# Fv swaps against stage III sporulation protein D

Target, stage III sporulation protein D from Eubacteriales: MNDYIEARVKEVAQYIIDTDATVREAAKKFGVGRNTIYLDITERLKEINPLMQAEISLILKSHKSEMHIRGGISTKSKFKGGQSL

Starting antibody Fv: VH: EVQLLESGGGVVQPGGSLRLSCAASGFTDKFYPMNWVRQAPGRGLEWVSAISWSSIIIYYADSVKGRFTISRDNSKNTLYLQMNSLRAEDTAVYYCAKNLKAYILLLGELEDAYWGQGTLVTVSS VL: DIVMTQSPLSLPVTPGEPASISCRSSQSLLSRRGITYLDWYLQKPGQSPQLLIYLVSYRFSGVPDRFSGSGSGTDFTLKISRVEAEDVGVYYCMQSLKYPITFGQGTRLEIK

Folding the sequences together gives this model.
Amino acid sequence: MNDYIEARVKEVAQYIIDTDATVREAAKKFGVGRNTIYLDITERLKEINPLMQAEISLILKSHKSEMHIRGGISTKSKFKGGQSL
Amino acid sequence: EVQLLESGGGVVQPGGSLRLSCAASGFTDKFYPMNWVRQAPGRGLEWVSAISWSSIIIYYADSVKGRFTISRDNSKNTLYLQMNSLRAEDTAVYYCAKNLKAYILLLGELEDAYWGQGTLVTVSS
Amino acid sequence: DIVMTQSPLSLPVTPGEPASISCRSSQSLLSRRGITYLDWYLQKPGQSPQLLIYLVSYRFSGVPDRFSGSGSGTDFTLKISRVEAEDVGVYYCMQSLKYPITFGQGTRLEIK
Repeated sequence: MNDYIEARVKEVAQYIIDTDATVREAAKKFGVGRNTIYLDITERLKEINPLMQAEISLILKSHKSEMHIRGGISTKSKFKGGQSL
Repeated sequence: EVQLLESGGGVVQPGGSLRLSCAASGFTDKFYPMNWVRQAPGRGLEWVSAISWSSIIIYYADSVKGRFTISRDNSKNTLYLQMNSLRAEDTAVYYCAKNLKAYILLLGELEDAYWGQGTLVTVSS
Repeated sequence: DIVMTQSPLSLPVTPGEPASISCRSSQSLLSRRGITYLDWYLQKPGQSPQLLIYLVSYRFSGVPDRFSGSGSGTDFTLKISRVEAEDVGVYYCMQSLKYPITFGQGTRLEIK
């Protein structure tokens, strides 16, 4: 994996962890396609840092869970969504 | 030998501008975030700004937003802080700091926090 | 913004005696990954800050074992089991869970 791609993968992952960003939001932030972000935070991140990739997977699952919960009231679930996935 | 060396401080009138530099050398890792942290004389530490290696992720303290601009030139291993519309309350020693935010221990990339020695900015009439 | 509050702000200590510094955050520093983002710094007279303790309780490389950190959630403590003359300076707690990164006001430790 080339050094620039590795740096981008790490920055994208950290941005998602820090901000709870969606794939779409990260794609906009980094000026790349959603497929690039998805590849970065799945296959590429797993090669670099499997523990960080596992955390990202929980965050992505939380976004699906938050969409379901946002159909009701979700303030406390929002703070626990990443932990429950 | 690792080193962070700030420069560009000085005395300036309110409303004036200064550009601070921080030269990094001797680090074996390449892709680290950088920060500016300031300390007014006899006061505590105040975080000012952070920039990712790619410069895509940038944050500012509310007290400096719109007046200060952080940037970096990775080909020169140099961090910058452009300070415009300076105020008396901006008077401080300005430190650059590598990897200020801690990360998890299991990554194998424990990020060492390194600080420069600081450069003094005095804003007075 | 997460407000960090230290006590005491001034701490005179007799050499050889213990010291304890408290830090409280305005919100929990526990991340969703189960990591608590609380660090302790020492600024010795005339020097830049240096890291002592990271992630609540881990001593940074070269820090003597007389320094220890503890706490959880919003309440944290730095302890020095036996203060030495070289320990004088200002101690800061720092949170890095959320931007803006914020520091406590500082605790000035002095030998009396």

The site was mostly helical. The heavy chain (HC) initially met target D3, Y4, A7, E11, Y15, K29 and F30 through CDR-H1 and CDR-H2, and target Q14, D18 and L51 through CDR-H3. The light chain (LC) reached target D20 and E55 through CDR-L1. Numbering is sequential along each chain.

All structures and binding outcomes here were computed, not measured.

## 1. HC F31W and HC K101H

HC F31 rested against target D3 and A7, while HC K101 formed a salt bridge with target D18. Together, the swaps were predicted to weaken binding. Tryptophan kept the same partners, but histidine made no steady contact, and HC I57 lost target K29. The missing salt bridge was a plausible cause, though this mutant did not separate the swaps.

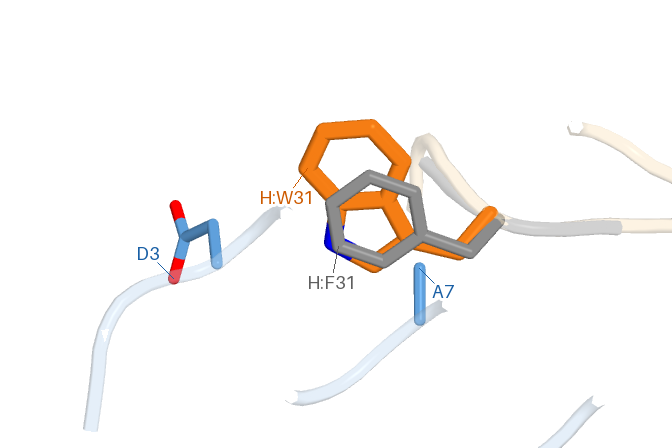
HC F31W beside target D3 and A7, with the old side chain gray, the new one orange and target residues blue. These views use one predicted model apiece and draw its polar contacts as dashes; the discussion ignores those that don't recur across predictions.

## 2. LC S31A and LC Y99F

LC S31 in CDR-L1 had no steady contact, and LC Y99 in CDR-L3 only grazed target D18. The pair was predicted to be tolerated, without gain, and was not kept. Neither replacement engaged the target, suggesting that both hydroxyls were dispensable.

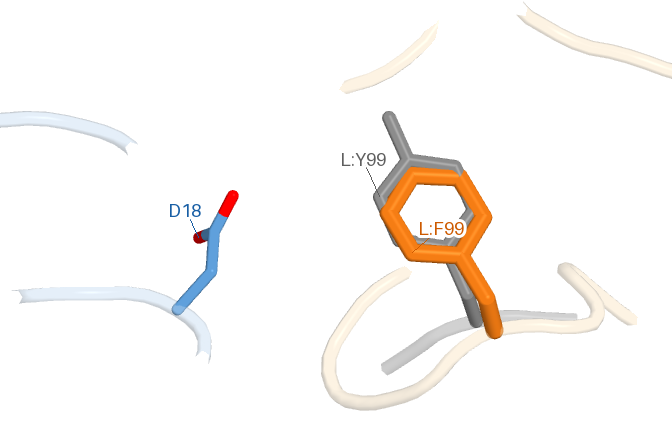
LC Y99F with target D18.

## 3. HC F31M

Methionine replaced the CDR-H1 ring lying on target D3 and A7. Predicted binding was about the same, so phenylalanine stayed. Methionine lay against target E6 and A7, so this patch may accept different nonpolar shapes.

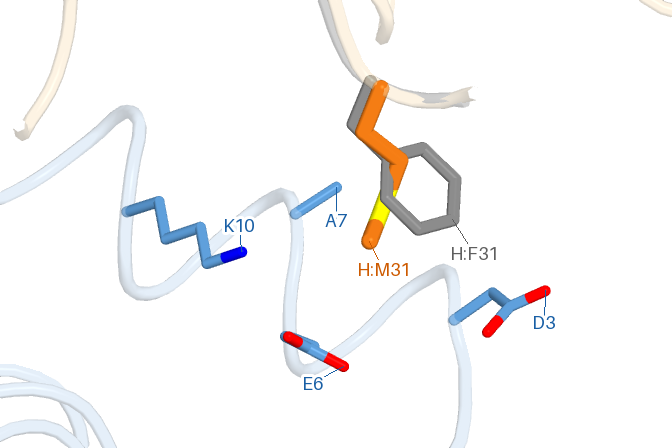
HC F31M with target D3, E6, A7 and K10.

## 4. HC L106F

HC L106 in CDR-H3 sat against target L51. The calculation was indifferent to the swap, which was dropped. The binder shifted, phenylalanine brushed target I48 and N49, and HC L105 gained a backbone hydrogen bond to target N49, perhaps offsetting the lost packing.

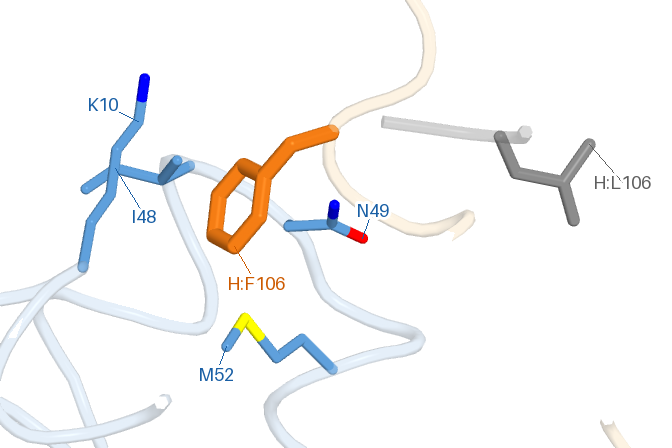
HC L106F with target K10, I48, N49 and M52, the old binder laid onto the new pose.

## 5. LC R33M

LC R33 in CDR-L1 leaned on target E55. Methionine was predicted to strengthen binding, making this the best design so far. It touched target A54 as well as E55, and LC R32 gained packing against target I59. An uncharged side chain probably suited the largely nonpolar surroundings better.

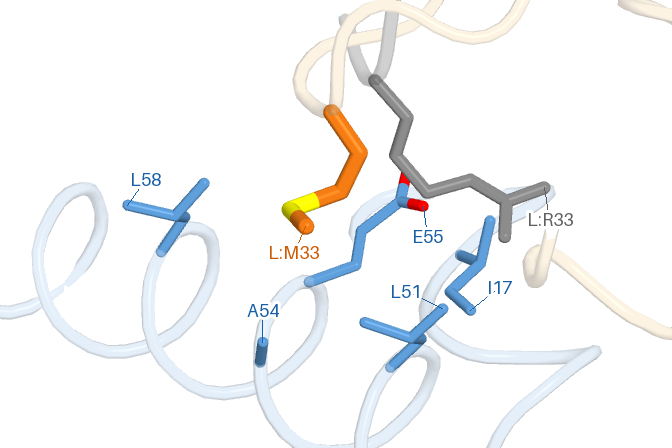
LC R33M with target I17, L51, A54, E55 and L58.

## 6. HC I57V

HC I57 in CDR-H2 contacted target Y15, K29 and F30. The calculation favored valine, and it was carried forward. One carbon smaller, it kept both aromatic partners but not target K29, while HC W53 lost its backbone hydrogen bond to target E11. These losses did not explain the gain.

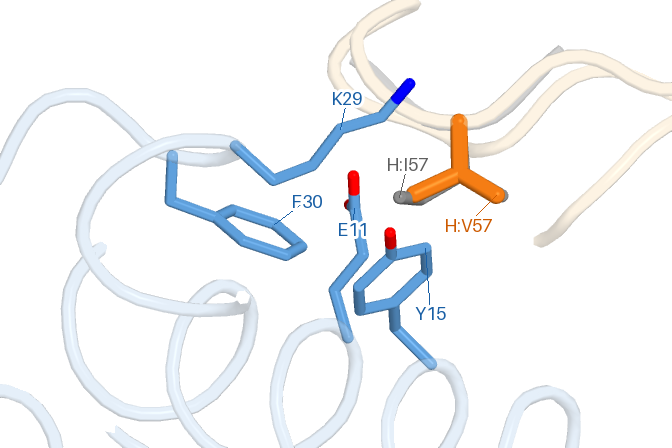
HC I57V with target E11, Y15, K29 and F30.

## 7. HC K101H

The CDR-H3 lysine paired with target D18 was now swapped alone. This was predicted to be damaging. Histidine only skimmed target Q14 and D18, and LC R32 lost its packing and salt bridge with target E55, although HC W53 regained its backbone bond. Shorter and mostly neutral, histidine was probably a poor partner for aspartate.

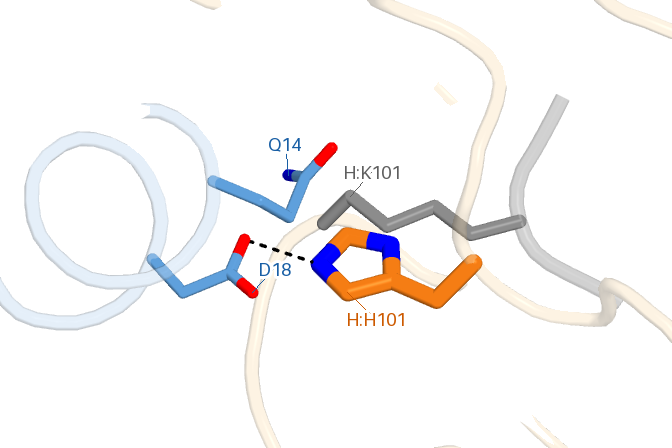
HC K101H with target Q14 and D18.

## 8. HC Y59G

HC Y59 in CDR-H2 lay against target T19. Glycine was strongly disfavored by the calculation. The contact vanished, the binder shifted, and LC R32 let go of target E55, while the HC W53 backbone bond returned. Removing the ring may have taken away a support for the binding orientation and loosened the loop.

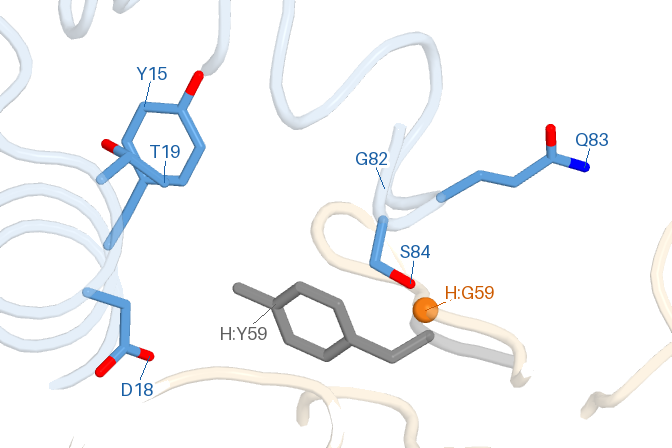
HC Y59G with nearby target residues, including Y15, D18 and T19.

## 9. HC Y59H

Histidine next replaced the same tyrosine over target T19. Weaker binding was predicted. The smaller ring found no steady contact, and LC R32 lost its salt bridge to target E55. New packing of HC I104 on target M52 and LC R32 on target L58 apparently could not make up for tyrosine's reach.

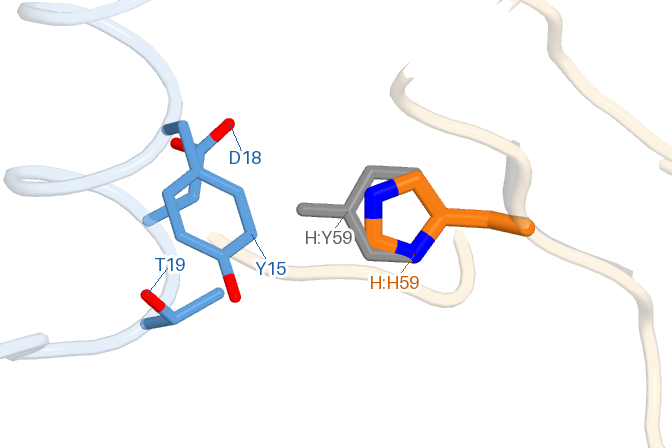
HC Y59H with target Y15, D18 and T19.

## 10. HC L107M

HC L107 in CDR-H3 touched target N49. The swap was predicted to be neutral and was not adopted. Methionine made no lasting contact, and LC R32 lost its salt bridge to target D20, suggesting that neither interaction contributed much.

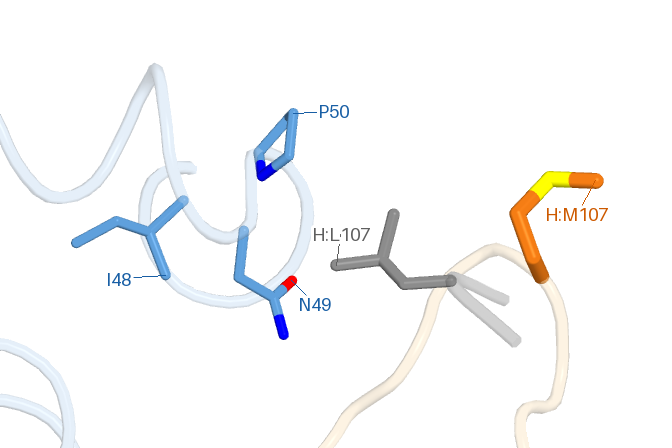
HC L107M with target I48, N49 and P50.

## 11. LC R32K

LC R32 formed salt bridges with target D20 and E55 and lay along target E55 and I59. The calculation disfavored lysine, which retained only the bridge to target D20. Charge alone seemed insufficient: arginine's longer side chain and broad guanidinium group probably let it reach more partners.

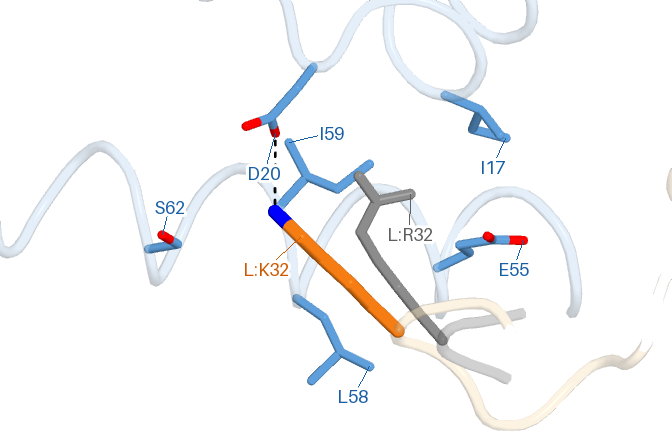
LC R32K with target I17, D20, E55, L58, I59 and S62.

## 12. HC K30S and LC Y37K

HC K30 had originally paired with target D3, but in the best design so far neither it nor LC Y37 had a steady contact. The mutant was predicted to be advantageous, and both swaps were kept.

Neither new residue engaged the target. However, HC F31 gained packing on target Y4, and HC W53 gained packing on target R8 and a hydrogen bond to the target A7 backbone. The benefit was probably indirect, through better seating of these loops, and could not be assigned to either swap.

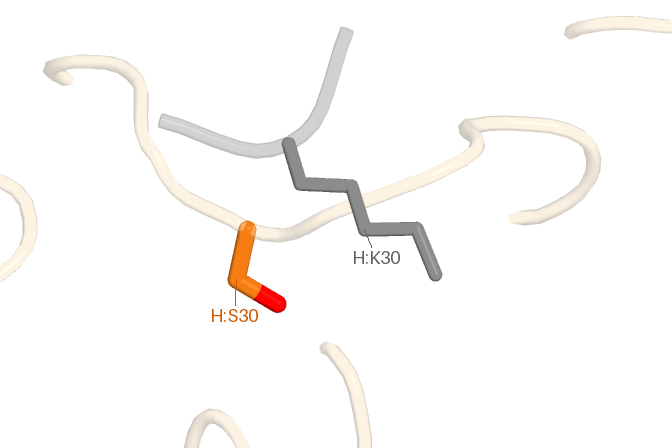
HC K30S, with no target residue close enough to draw.

## 13. HC W53E and HC I56H

In CDR-H2, HC W53 covered target Y4, A7, R8 and E11, hydrogen bonding to E11 and the A7 backbone. HC I56 rested on target K29 and F30. The swaps were predicted to weaken binding greatly.

Glutamate barely reached target A7 and E11, whereas histidine kept target F30 and made a backbone hydrogen bond with target K29. HC F31 lost target Y4, and LC M33 lost target L51. Trading the indole for a negative charge near target E11 was the likelier cause, though histidine may have contributed.

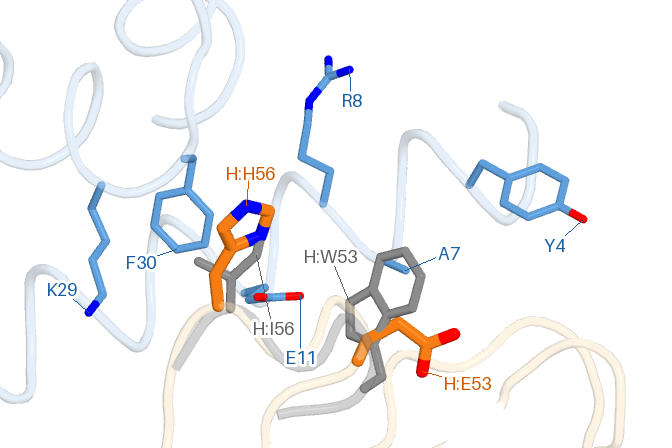
HC W53E and HC I56H with target Y4, A7, R8, E11, K29 and F30.

## 14. HC S54D

HC S54 in CDR-H2 hydrogen bonded to target E11. Aspartate was predicted to be damaging. It put a carboxylate beside that glutamate, probably exchanging a hydrogen bond for repulsion. HC Y103 also traded target L51 for Q14, and LC R32 lost a hydrogen bond to the target I17 backbone.

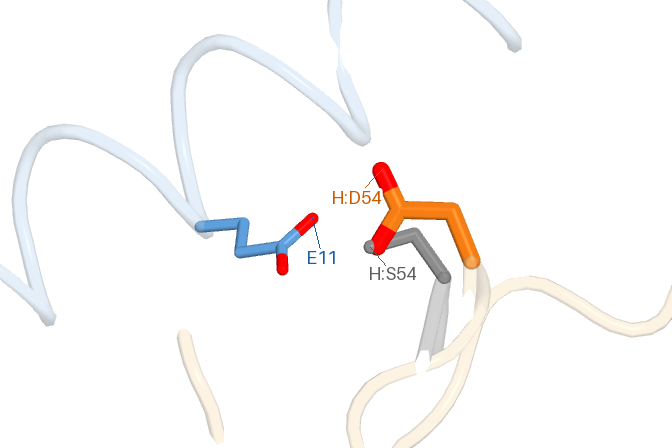
HC S54D with target E11.

## 15. HC W53L

Leucine replaced the tryptophan spanning target Y4, A7, R8 and E11. This swap was disfavored by the calculation. Leucine made only glancing contact with target A7 and E11. HC F31 exchanged target D3 and Y4 for K10, and LC M33 lost target L51. Hydrophobicity alone apparently could not replace the indole's broad face and hydrogen bonding.

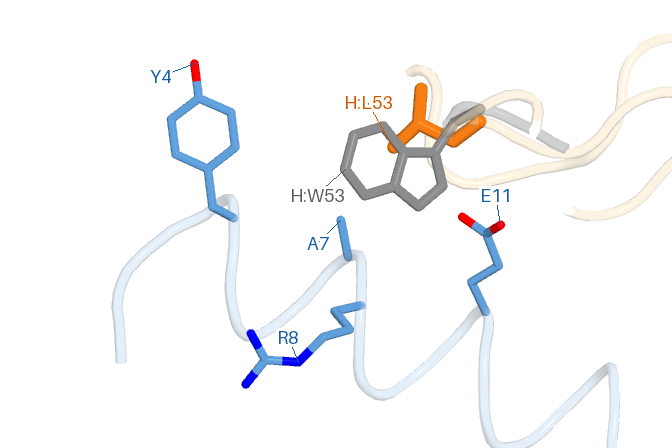
HC W53L with target Y4, A7, R8 and E11.

## Final design

The overall best was mutant 12, carrying HC K30S, HC I57V, LC R33M and LC Y37K. It was strongly favored over the start, and its interface was predicted with confidence.

Final sequence: VH: EVQLLESGGGVVQPGGSLRLSCAASGFTDSFYPMNWVRQAPGRGLEWVSAISWSSIVIYYADSVKGRFTISRDNSKNTLYLQMNSLRAEDTAVYYCAKNLKAYILLLGELEDAYWGQGTLVTVSS VL: DIVMTQSPLSLPVTPGEPASISCRSSQSLLSRMGITKLDWYLQKPGQSPQLLIYLVSYRFSGVPDRFSGSGSGTDFTLKISRVEAEDVGVYYCMQSLKYPITFGQGTRLEIK

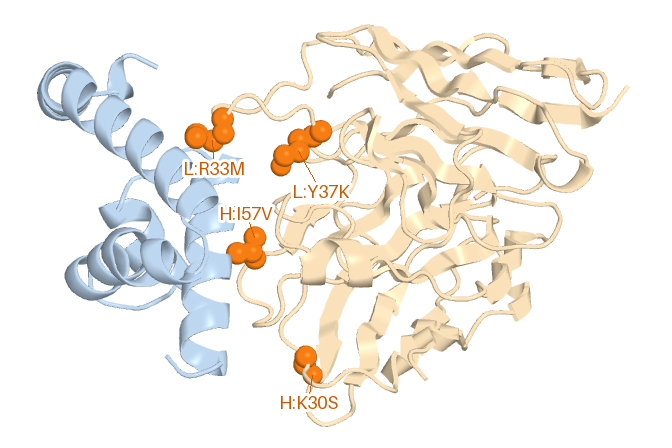
The final complex, with the target pale blue, the binder pale orange and side chains differing from the start as orange spheres.

## What this target wants

The predictions favored tryptophan at HC 53 across target Y4, A7, R8 and E11, with small hydrogen bond donors at HC 52 and 54 facing E11. Nonpolar side chains flanked them: phenylalanine or methionine at HC 31, and HC I56 and V57 around target F30. HC Y59 supplied a ring over target T19, and HC Y103, never swapped, covered target I17, L51 and M52.

The preferred charges were lysine at HC 101 for target D18 and arginine at LC 32 for target E55, while methionine outdid arginine at LC 33. The calculations argued against smaller residues at HC 53 or 59, an acidic side chain beside target E11, histidine at HC 101 and lysine at LC 32.